The target was a DUF6894 domain-containing protein from Bradyrhizobium. Its binding site combined the exposed edge of a β-sheet, one face of that sheet and a neighbouring helix.

Target sequence: MTRYFFDIRDGCDLYPDDMGQDLADEKAAEIEATQSLACMIKDDLAEDRRDMAIEVRTEEGPVFQAAFIFGNGRMKH

Starting binder, a miniprotein of 87 residues: MNYALALIKADPNLPEDEFNPVLVEYMEWDYDENGDKPLSKEEKIKIIDEHTKRMLEKIKNDEYHIEIEDEELKERSKKMYKLFLNQ

Structure prediction before any mutation:
């Protein structure tokens, strides 16, 4: 079990996770981060053009990020 | 326009201007038949769910090592990666 912290990146803003979660391994953390990111994006669909990520770290430093990345969108109209 | 769902691993052995994307799911949102309206929220949720499922399956099956080939998305991904490392 390793403690993983799931910081929320919203554009340039960062919202640190002060609690963390104990997970079996990095794969479990990747699954958790991917599912959480999907939920965030679905809740935020009306706010286009904002890159979002879950930045995952341990006490030893950054491990990976799961990111939702916008291309340069175009406005229809 | 294309959206990407990406998994990018931290790698301390890479040069600062490189990054390590290991999974990418490209998403395209179709407009209505007139090309003037975005898809509905429900349609977008369905697309997100489909690609999330594909990414989770790739993680579970150890299907890593996919490059980001779209240059615009690559540059945006690098920017996000640098923010992540520079905290």
């Amino acid at each position: 079990m390793t403690r993983y912290f799931f910081d929320i990146r919203d554009g340039c803003d960062l919202y640190p996770d002060d609690m963390g979660q104990d997970l079996a391994d990095e794969k479990a953390a990747e699954i958790e981060a991917t599912q959480s990111l999907a939920c965030m994006i679905k809740d935020d669909l009306a706010e286009d053009r904002r890159d979002m990520a879950i930045e995952v770290r341990t006490e030893e430093g950054p491990v990976f990020q799961a990111a939702f990345i916008f291309g340069n969108g175009r406005m229809k109209h | 326009m294309n959206y990407a769902l990406a998994l990018i691993k931290a790698d301390p052995n890479l040069p600062e201007d490189e990054f390590n994307p290991v999974l990418v799911e490209y998403m395209e949102w179709d407009y209505d038949e007139n090309g003037d309206k975005p898809l509905s929220k429900e349609e977008k949720i369905k697309i997100i769910d489909e690609h999330t499922k594909r990414m989770l399956e790739k993680i579970k099956n150890d299907e890593y090592h996919i490059e980001i080939e779209d240059e615009e998305l690559k540059e945006r991904s690098k920017k996000m990666y640098k923010l992540f490392l520079n905290q």

The binder's first strand paired with the target's edge strand, with binder A4, A6 and I8 making backbone hydrogen bonds to target I69, A67 and Q65. Its first helix lay along the target helix from K27 to L45, and its second helix covered the sheet. Structures and outcomes alike came from a prediction model and its interface score, with no experiment to confirm them. Each round made a change to the parent, meaning the best design so far, and was judged against it.

Round 1 tried K9R, which was level with the parent by the score. Lysine on the binder's first strand formed salt bridges with target E26 and E30, and arginine kept them. Either positive side chain appeared to suit this acidic patch, and the parent retained lysine.

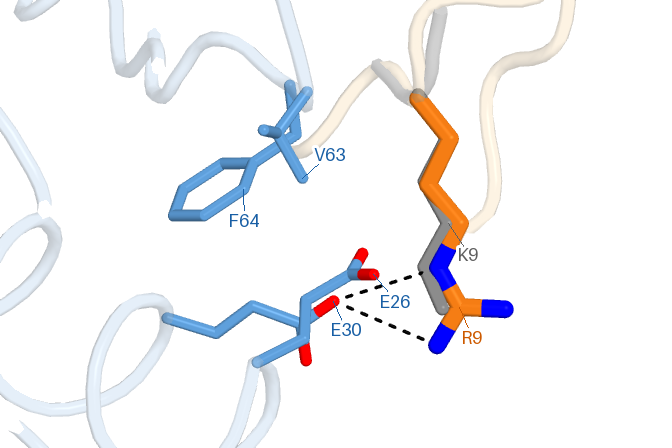
K9R beside target E26, E30, V63 and F64, with the old side chain in gray, the new one in orange and target residues in blue. The close-ups each come from a single predicted structure, whose polar contacts are dashed; some don't hold up in repeat predictions, and the text doesn't count them.

In round 2, Y31Q was expected neither to help nor to hurt. This binder loop position made no lasting contact with the target as tyrosine or as glutamine, so the ring probably had little to offer the interface. The change was set aside.

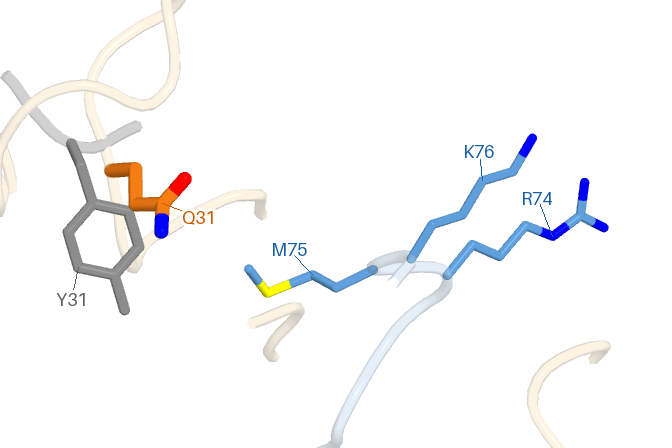
Y31Q, shown with target R74, M75 and K76.

Round 3 made E72M in the binder's second helix, with a neutral result. Glutamate had rested against target G71 and N72 and hydrogen-bonded to both the backbone and side chain of N72. Methionine kept only the packing against N72, which suggested that those hydrogen bonds contributed little. The parent stayed the same.

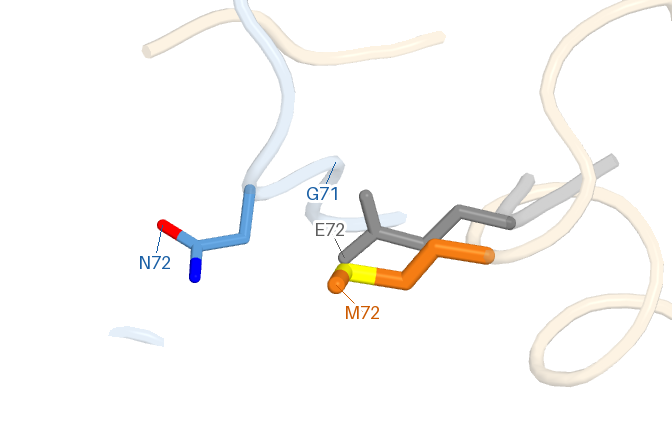
E72M next to target G71 and N72.

Round 4 tested E72H at the same position, and the score again hardly moved. Histidine held none of the glutamate's contacts with the target loop. Exposed polar groups can bond to water in place of a partner, which may explain why both replacements were tolerated. Glutamate remained.

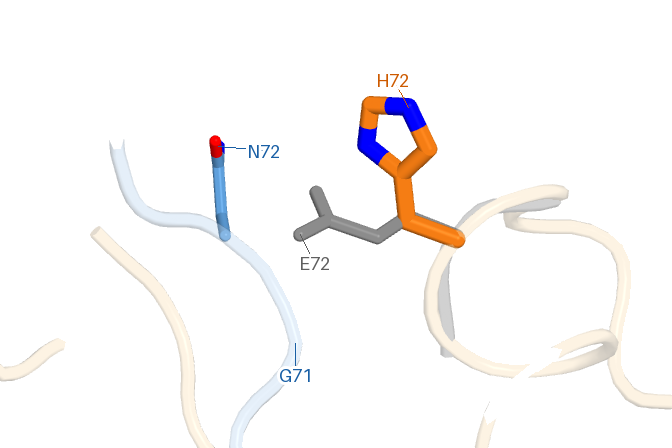
E72H next to target G71 and N72.

L56V, in round 5, was comparable to the parent and was not kept. Leucine on the binder's first helix reached target I31, T34 and Q35, whereas the shorter valine reached only I31. Binder T52 picked up a contact with target Q35, perhaps making up for part of the loss.

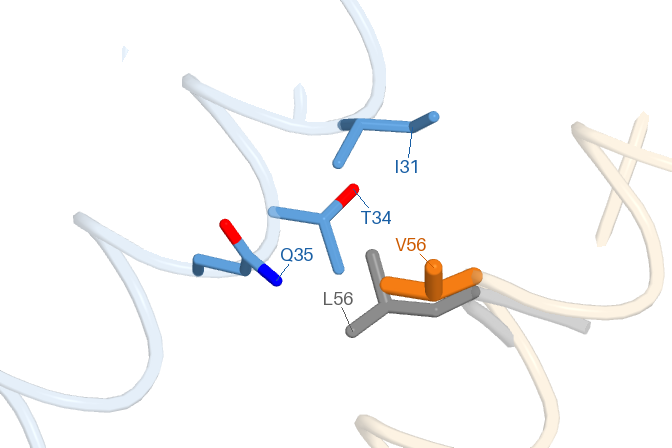
L56V facing target I31, T34 and Q35.

Round 6 introduced D49W on the same binder helix, with no appreciable effect on the score. A salt bridge to target K42 gave way to packing against target A38, C39 and K42, and new contacts appeared elsewhere, including a salt bridge from binder D30 to target R49. Touching more of the target did not in itself make a superior design, and aspartate stayed.

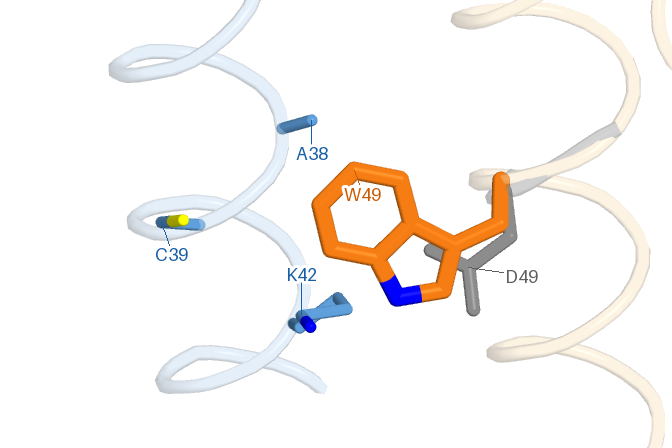
D49W with target A38, C39 and K42.

Round 7 made S77L in the binder's second helix and was superior by the score. Serine had only grazed target I69, while leucine packed against it. A nonpolar side chain probably covered this hydrophobic part of the edge strand better than a small hydroxyl group could. The gain came despite lost packing between binder I59 and target K27 and between binder R76 and target F70. This variant became the parent.

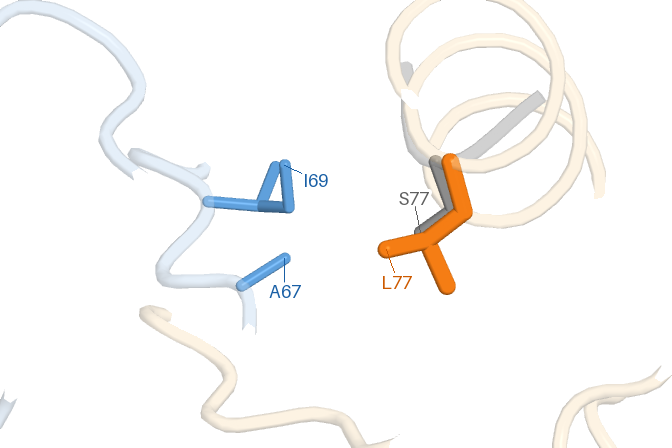
S77L beside target A67 and I69.

In round 8, the binder loop change W29L was expected to help and was carried forward. Tryptophan had no consistent target contact in the parent, and leucine merely brushed target F68. Elsewhere, binder Y3 gained packing against target G71 while binder N2 lost its backbone hydrogen bond to that residue, among other small shifts. These contacts did not clearly explain the improvement.

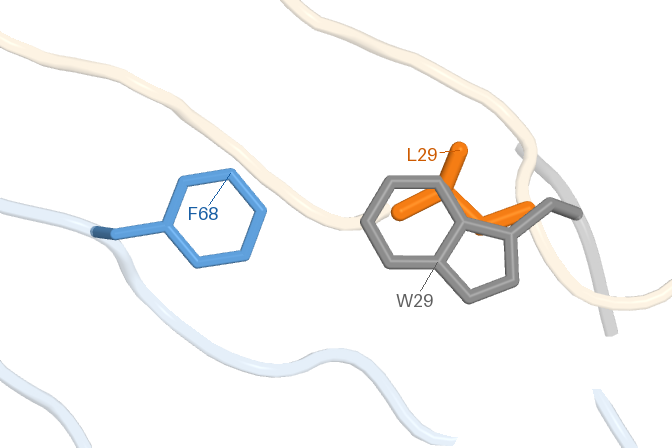
W29L, shown with target F68.

Round 9 tried L7I on the binder's first strand and came out about even. Leucine sat against target E30, F64 and A66, where the helix met the sheet. Isoleucine made only glancing contacts with target E30, T34, F64 and Q65. A hydrophobic residue of the same size seemed sufficient despite its different branching, and the parent kept leucine.

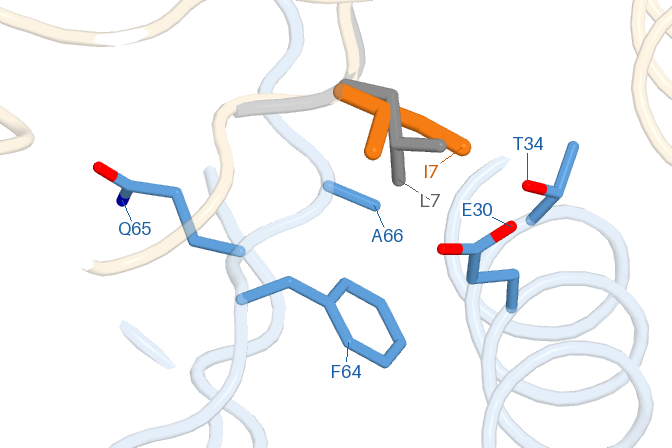
L7I among target E30, T34, F64, Q65 and A66.

Round 10 placed M1F at the binder's N-terminus and was inferior by the score. Methionine had packed against target I69 while its backbone hydrogen-bonded to target N72. Phenylalanine spread over target I69, F70 and G71 without those bonds. Other contacts came and went, with binder L5 leaving target F68 and binder M80 leaving target M52. The bulky ring may have disturbed the surrounding fit, and it was dropped.

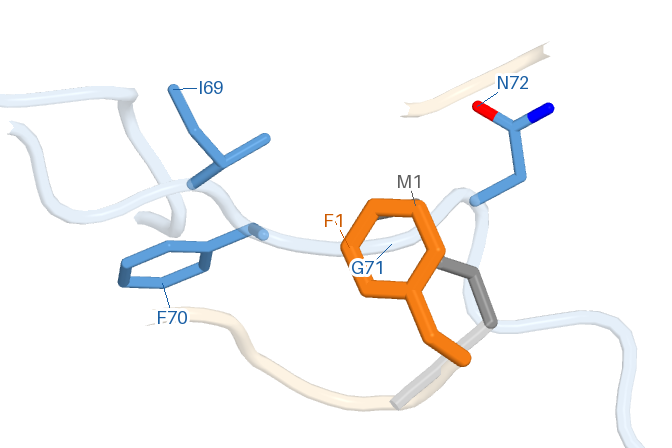
M1F alongside target I69, F70, G71 and N72.

D36E, in round 11, made no real difference and was not adopted. Neither acid at this binder loop position held a contact with the target, so a longer side chain of the same charge presumably had nothing to gain.

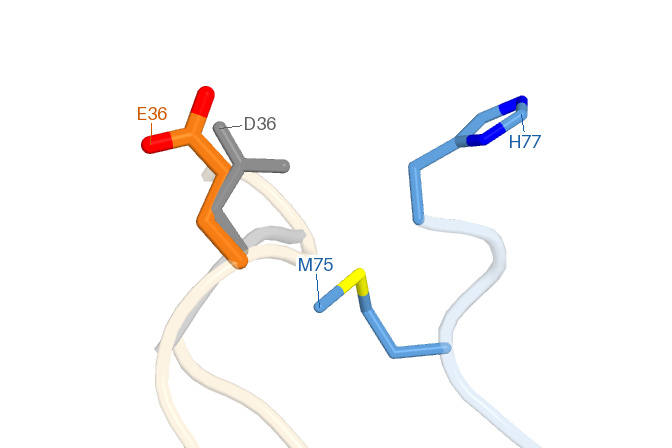
D36E, shown with target M75 and H77.

In round 12, F84I in the binder's second helix was expected to hurt. Phenylalanine lay across the target sheet, touching E55, V56, P62, F64 and Q65. Isoleucine no longer reached V56 or F64, and the backbone hydrogen bonds from binder Y81 to target Q65 and from binder L83 to target R9 also disappeared. The broad ring probably both covered this surface and seated the end of the helix. Phenylalanine was retained.

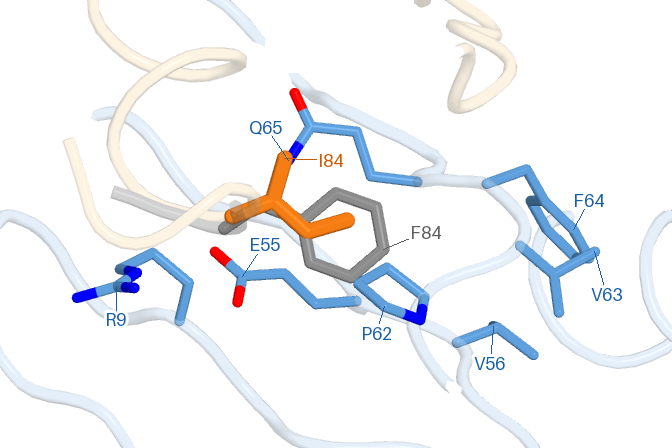
F84I with target R9, E55, V56, P62, F64 and Q65.

Round 13 tested D49M, which was on a par with the parent. Methionine gave up the salt bridge to target K42 and only skimmed target A38 and K42, while binder I48 also lost its packing against K42. Together with the tryptophan variant, this suggested that the charge pair was dispensable. The parent was unchanged.

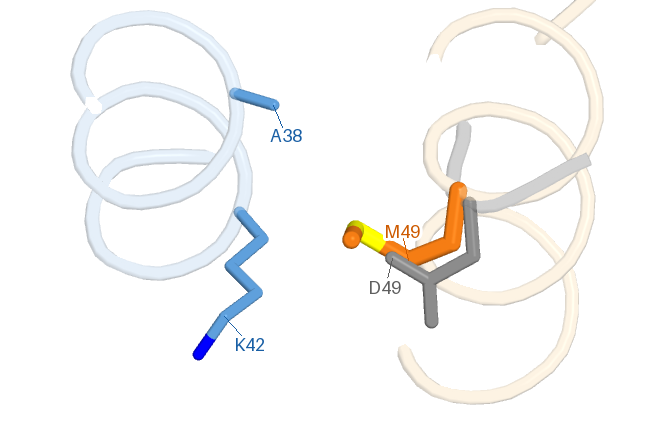
D49M facing target A38 and K42.

Round 14 made L7E, which was inferior by the score and was discarded. Glutamate kept none of leucine's contacts with target E30, F64 and A66. The binder shifted on the target, its Y3 leaving target F68, F70 and G71 and its P21 now lying against target F64. A likely cause was the cost of placing a negative charge in a largely nonpolar site beside target E30, a reading consistent with the tolerance of isoleucine.

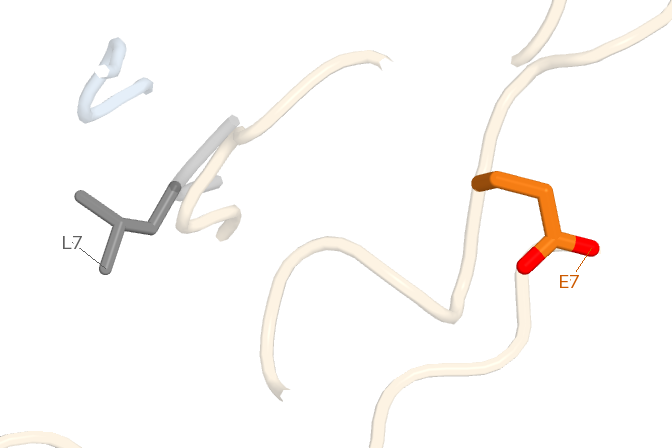
L7E, with the old binder laid onto the new pose and no target residue near enough to be drawn.

In round 15, L83M near the end of the binder's second helix left the score essentially where it was. Both residues packed against target R9 and C12 and hydrogen-bonded to R9 through the backbone. The two similarly sized hydrophobic side chains seemed interchangeable, and leucine stayed.

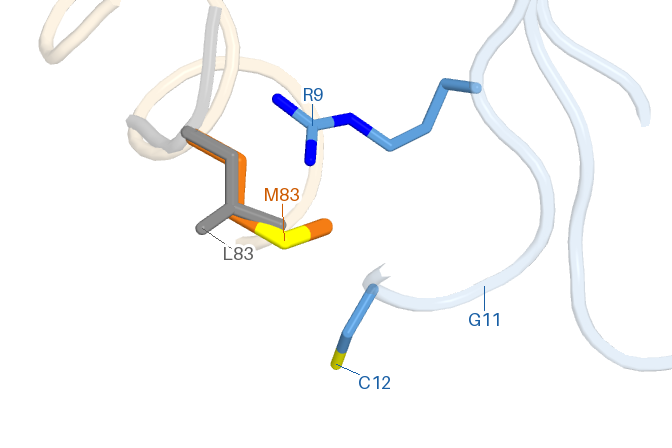
L83M beside target R9, G11 and C12.

Round 16 returned to the N-terminus with M1S, which was superior by the score and gave a new parent. Serine lost methionine's contacts with target I69 and N72 and formed no stable ones of its own. Elsewhere, binder L29 packed against target F68 as binder L5 left it, binder M80 reached target A67, and binder E72 hydrogen-bonded to target N72. Since serine and phenylalanine both lacked the terminal hydrogen bonds, that loss alone could not explain their opposite outcomes. A small polar residue may simply have left the rest of the interface more room to settle.

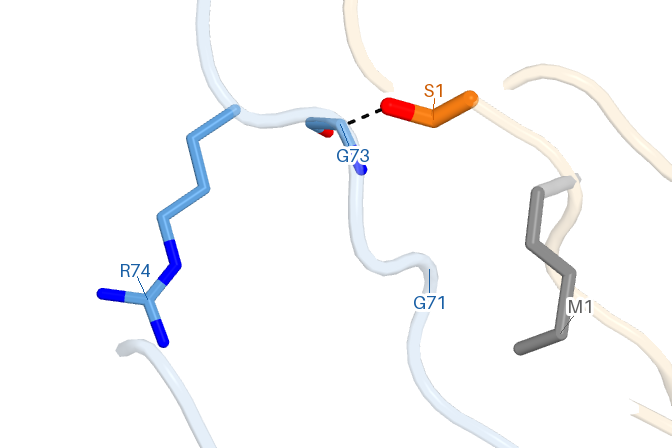
M1S with target G71, G73 and R74, the old binder laid onto the new pose.

Round 17 tried D30E in a binder loop, and its expected effect was negligible. Aspartate had lightly touched target G73, whereas the longer glutamate formed a salt bridge with target R49. The attraction may have been offset by the cost of shedding water and fixing flexible side chains in place. The change was not carried forward.

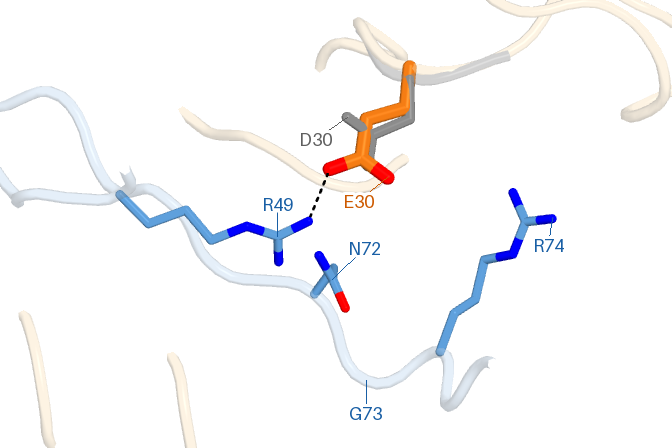
D30E with target R49, N72, G73 and R74.

N2S, in round 18, was equivalent to the parent by the score and was left out. Asparagine near the binder's N-terminus had faint contacts with target I69 and G71, while serine made a backbone hydrogen bond to target N72. The added bond brought no evident benefit, perhaps because this end of the chain was only loosely held.

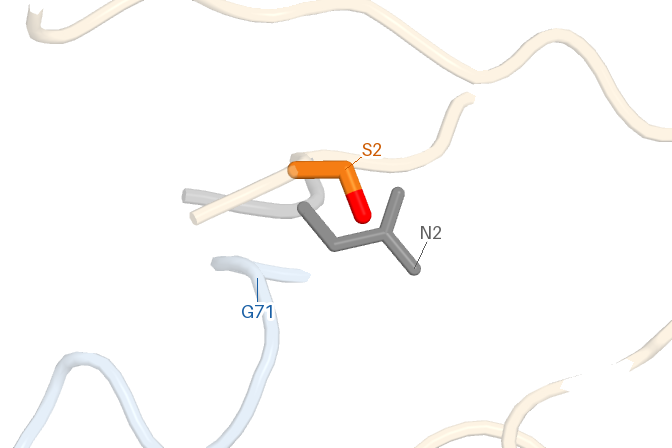
N2S, shown with target G71.

The best design overall was the parent from round 16, which carried S77L, W29L and M1S. It was far superior to the starting design by the score, and its interface was predicted with confidence.

Final sequence: SNYALALIKADPNLPEDEFNPVLVEYMELDYDENGDKPLSKEEKIKIIDEHTKRMLEKIKNDEYHIEIEDEELKERLKKMYKLFLNQ

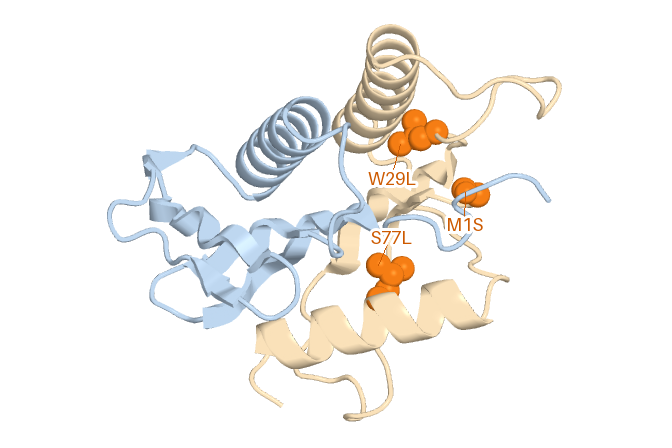
The whole final complex, with the target in pale blue, the binder in pale orange and the side chains that differ from the start as orange spheres.

The predictions favored a binder that extended the target's sheet and flanked that pairing with hydrophobic packing. Binder A4, A6, I8 and A10 supplied the backbone bonds to target I69, A67, Q65 and V63. Along that strand, binder position 7 called for an aliphatic residue such as leucine or isoleucine, and position 9 accepted lysine or arginine opposite target E26 and E30. On the binder's second helix, the preferred choices were leucine at 77 against target I69 and phenylalanine at 84 across the sheet. Binder Y3 and M80 also packed broadly, as did I45 and I48 against the target helix, although none of these was varied. At the binder's margins, the predictions preferred leucine to tryptophan at 29 and a small polar serine at 1.

The choices to avoid in the binder were a negative charge at 7, a smaller branched side chain in place of the ring at 84, and a bulky aromatic residue at 1. Binder positions 30, 49 and 72 gained or lost salt bridges and hydrogen bonds with little consequence, so predicted binding appeared to depend more on well-fitted nonpolar side chains around the paired strand than on polar contacts at the rim.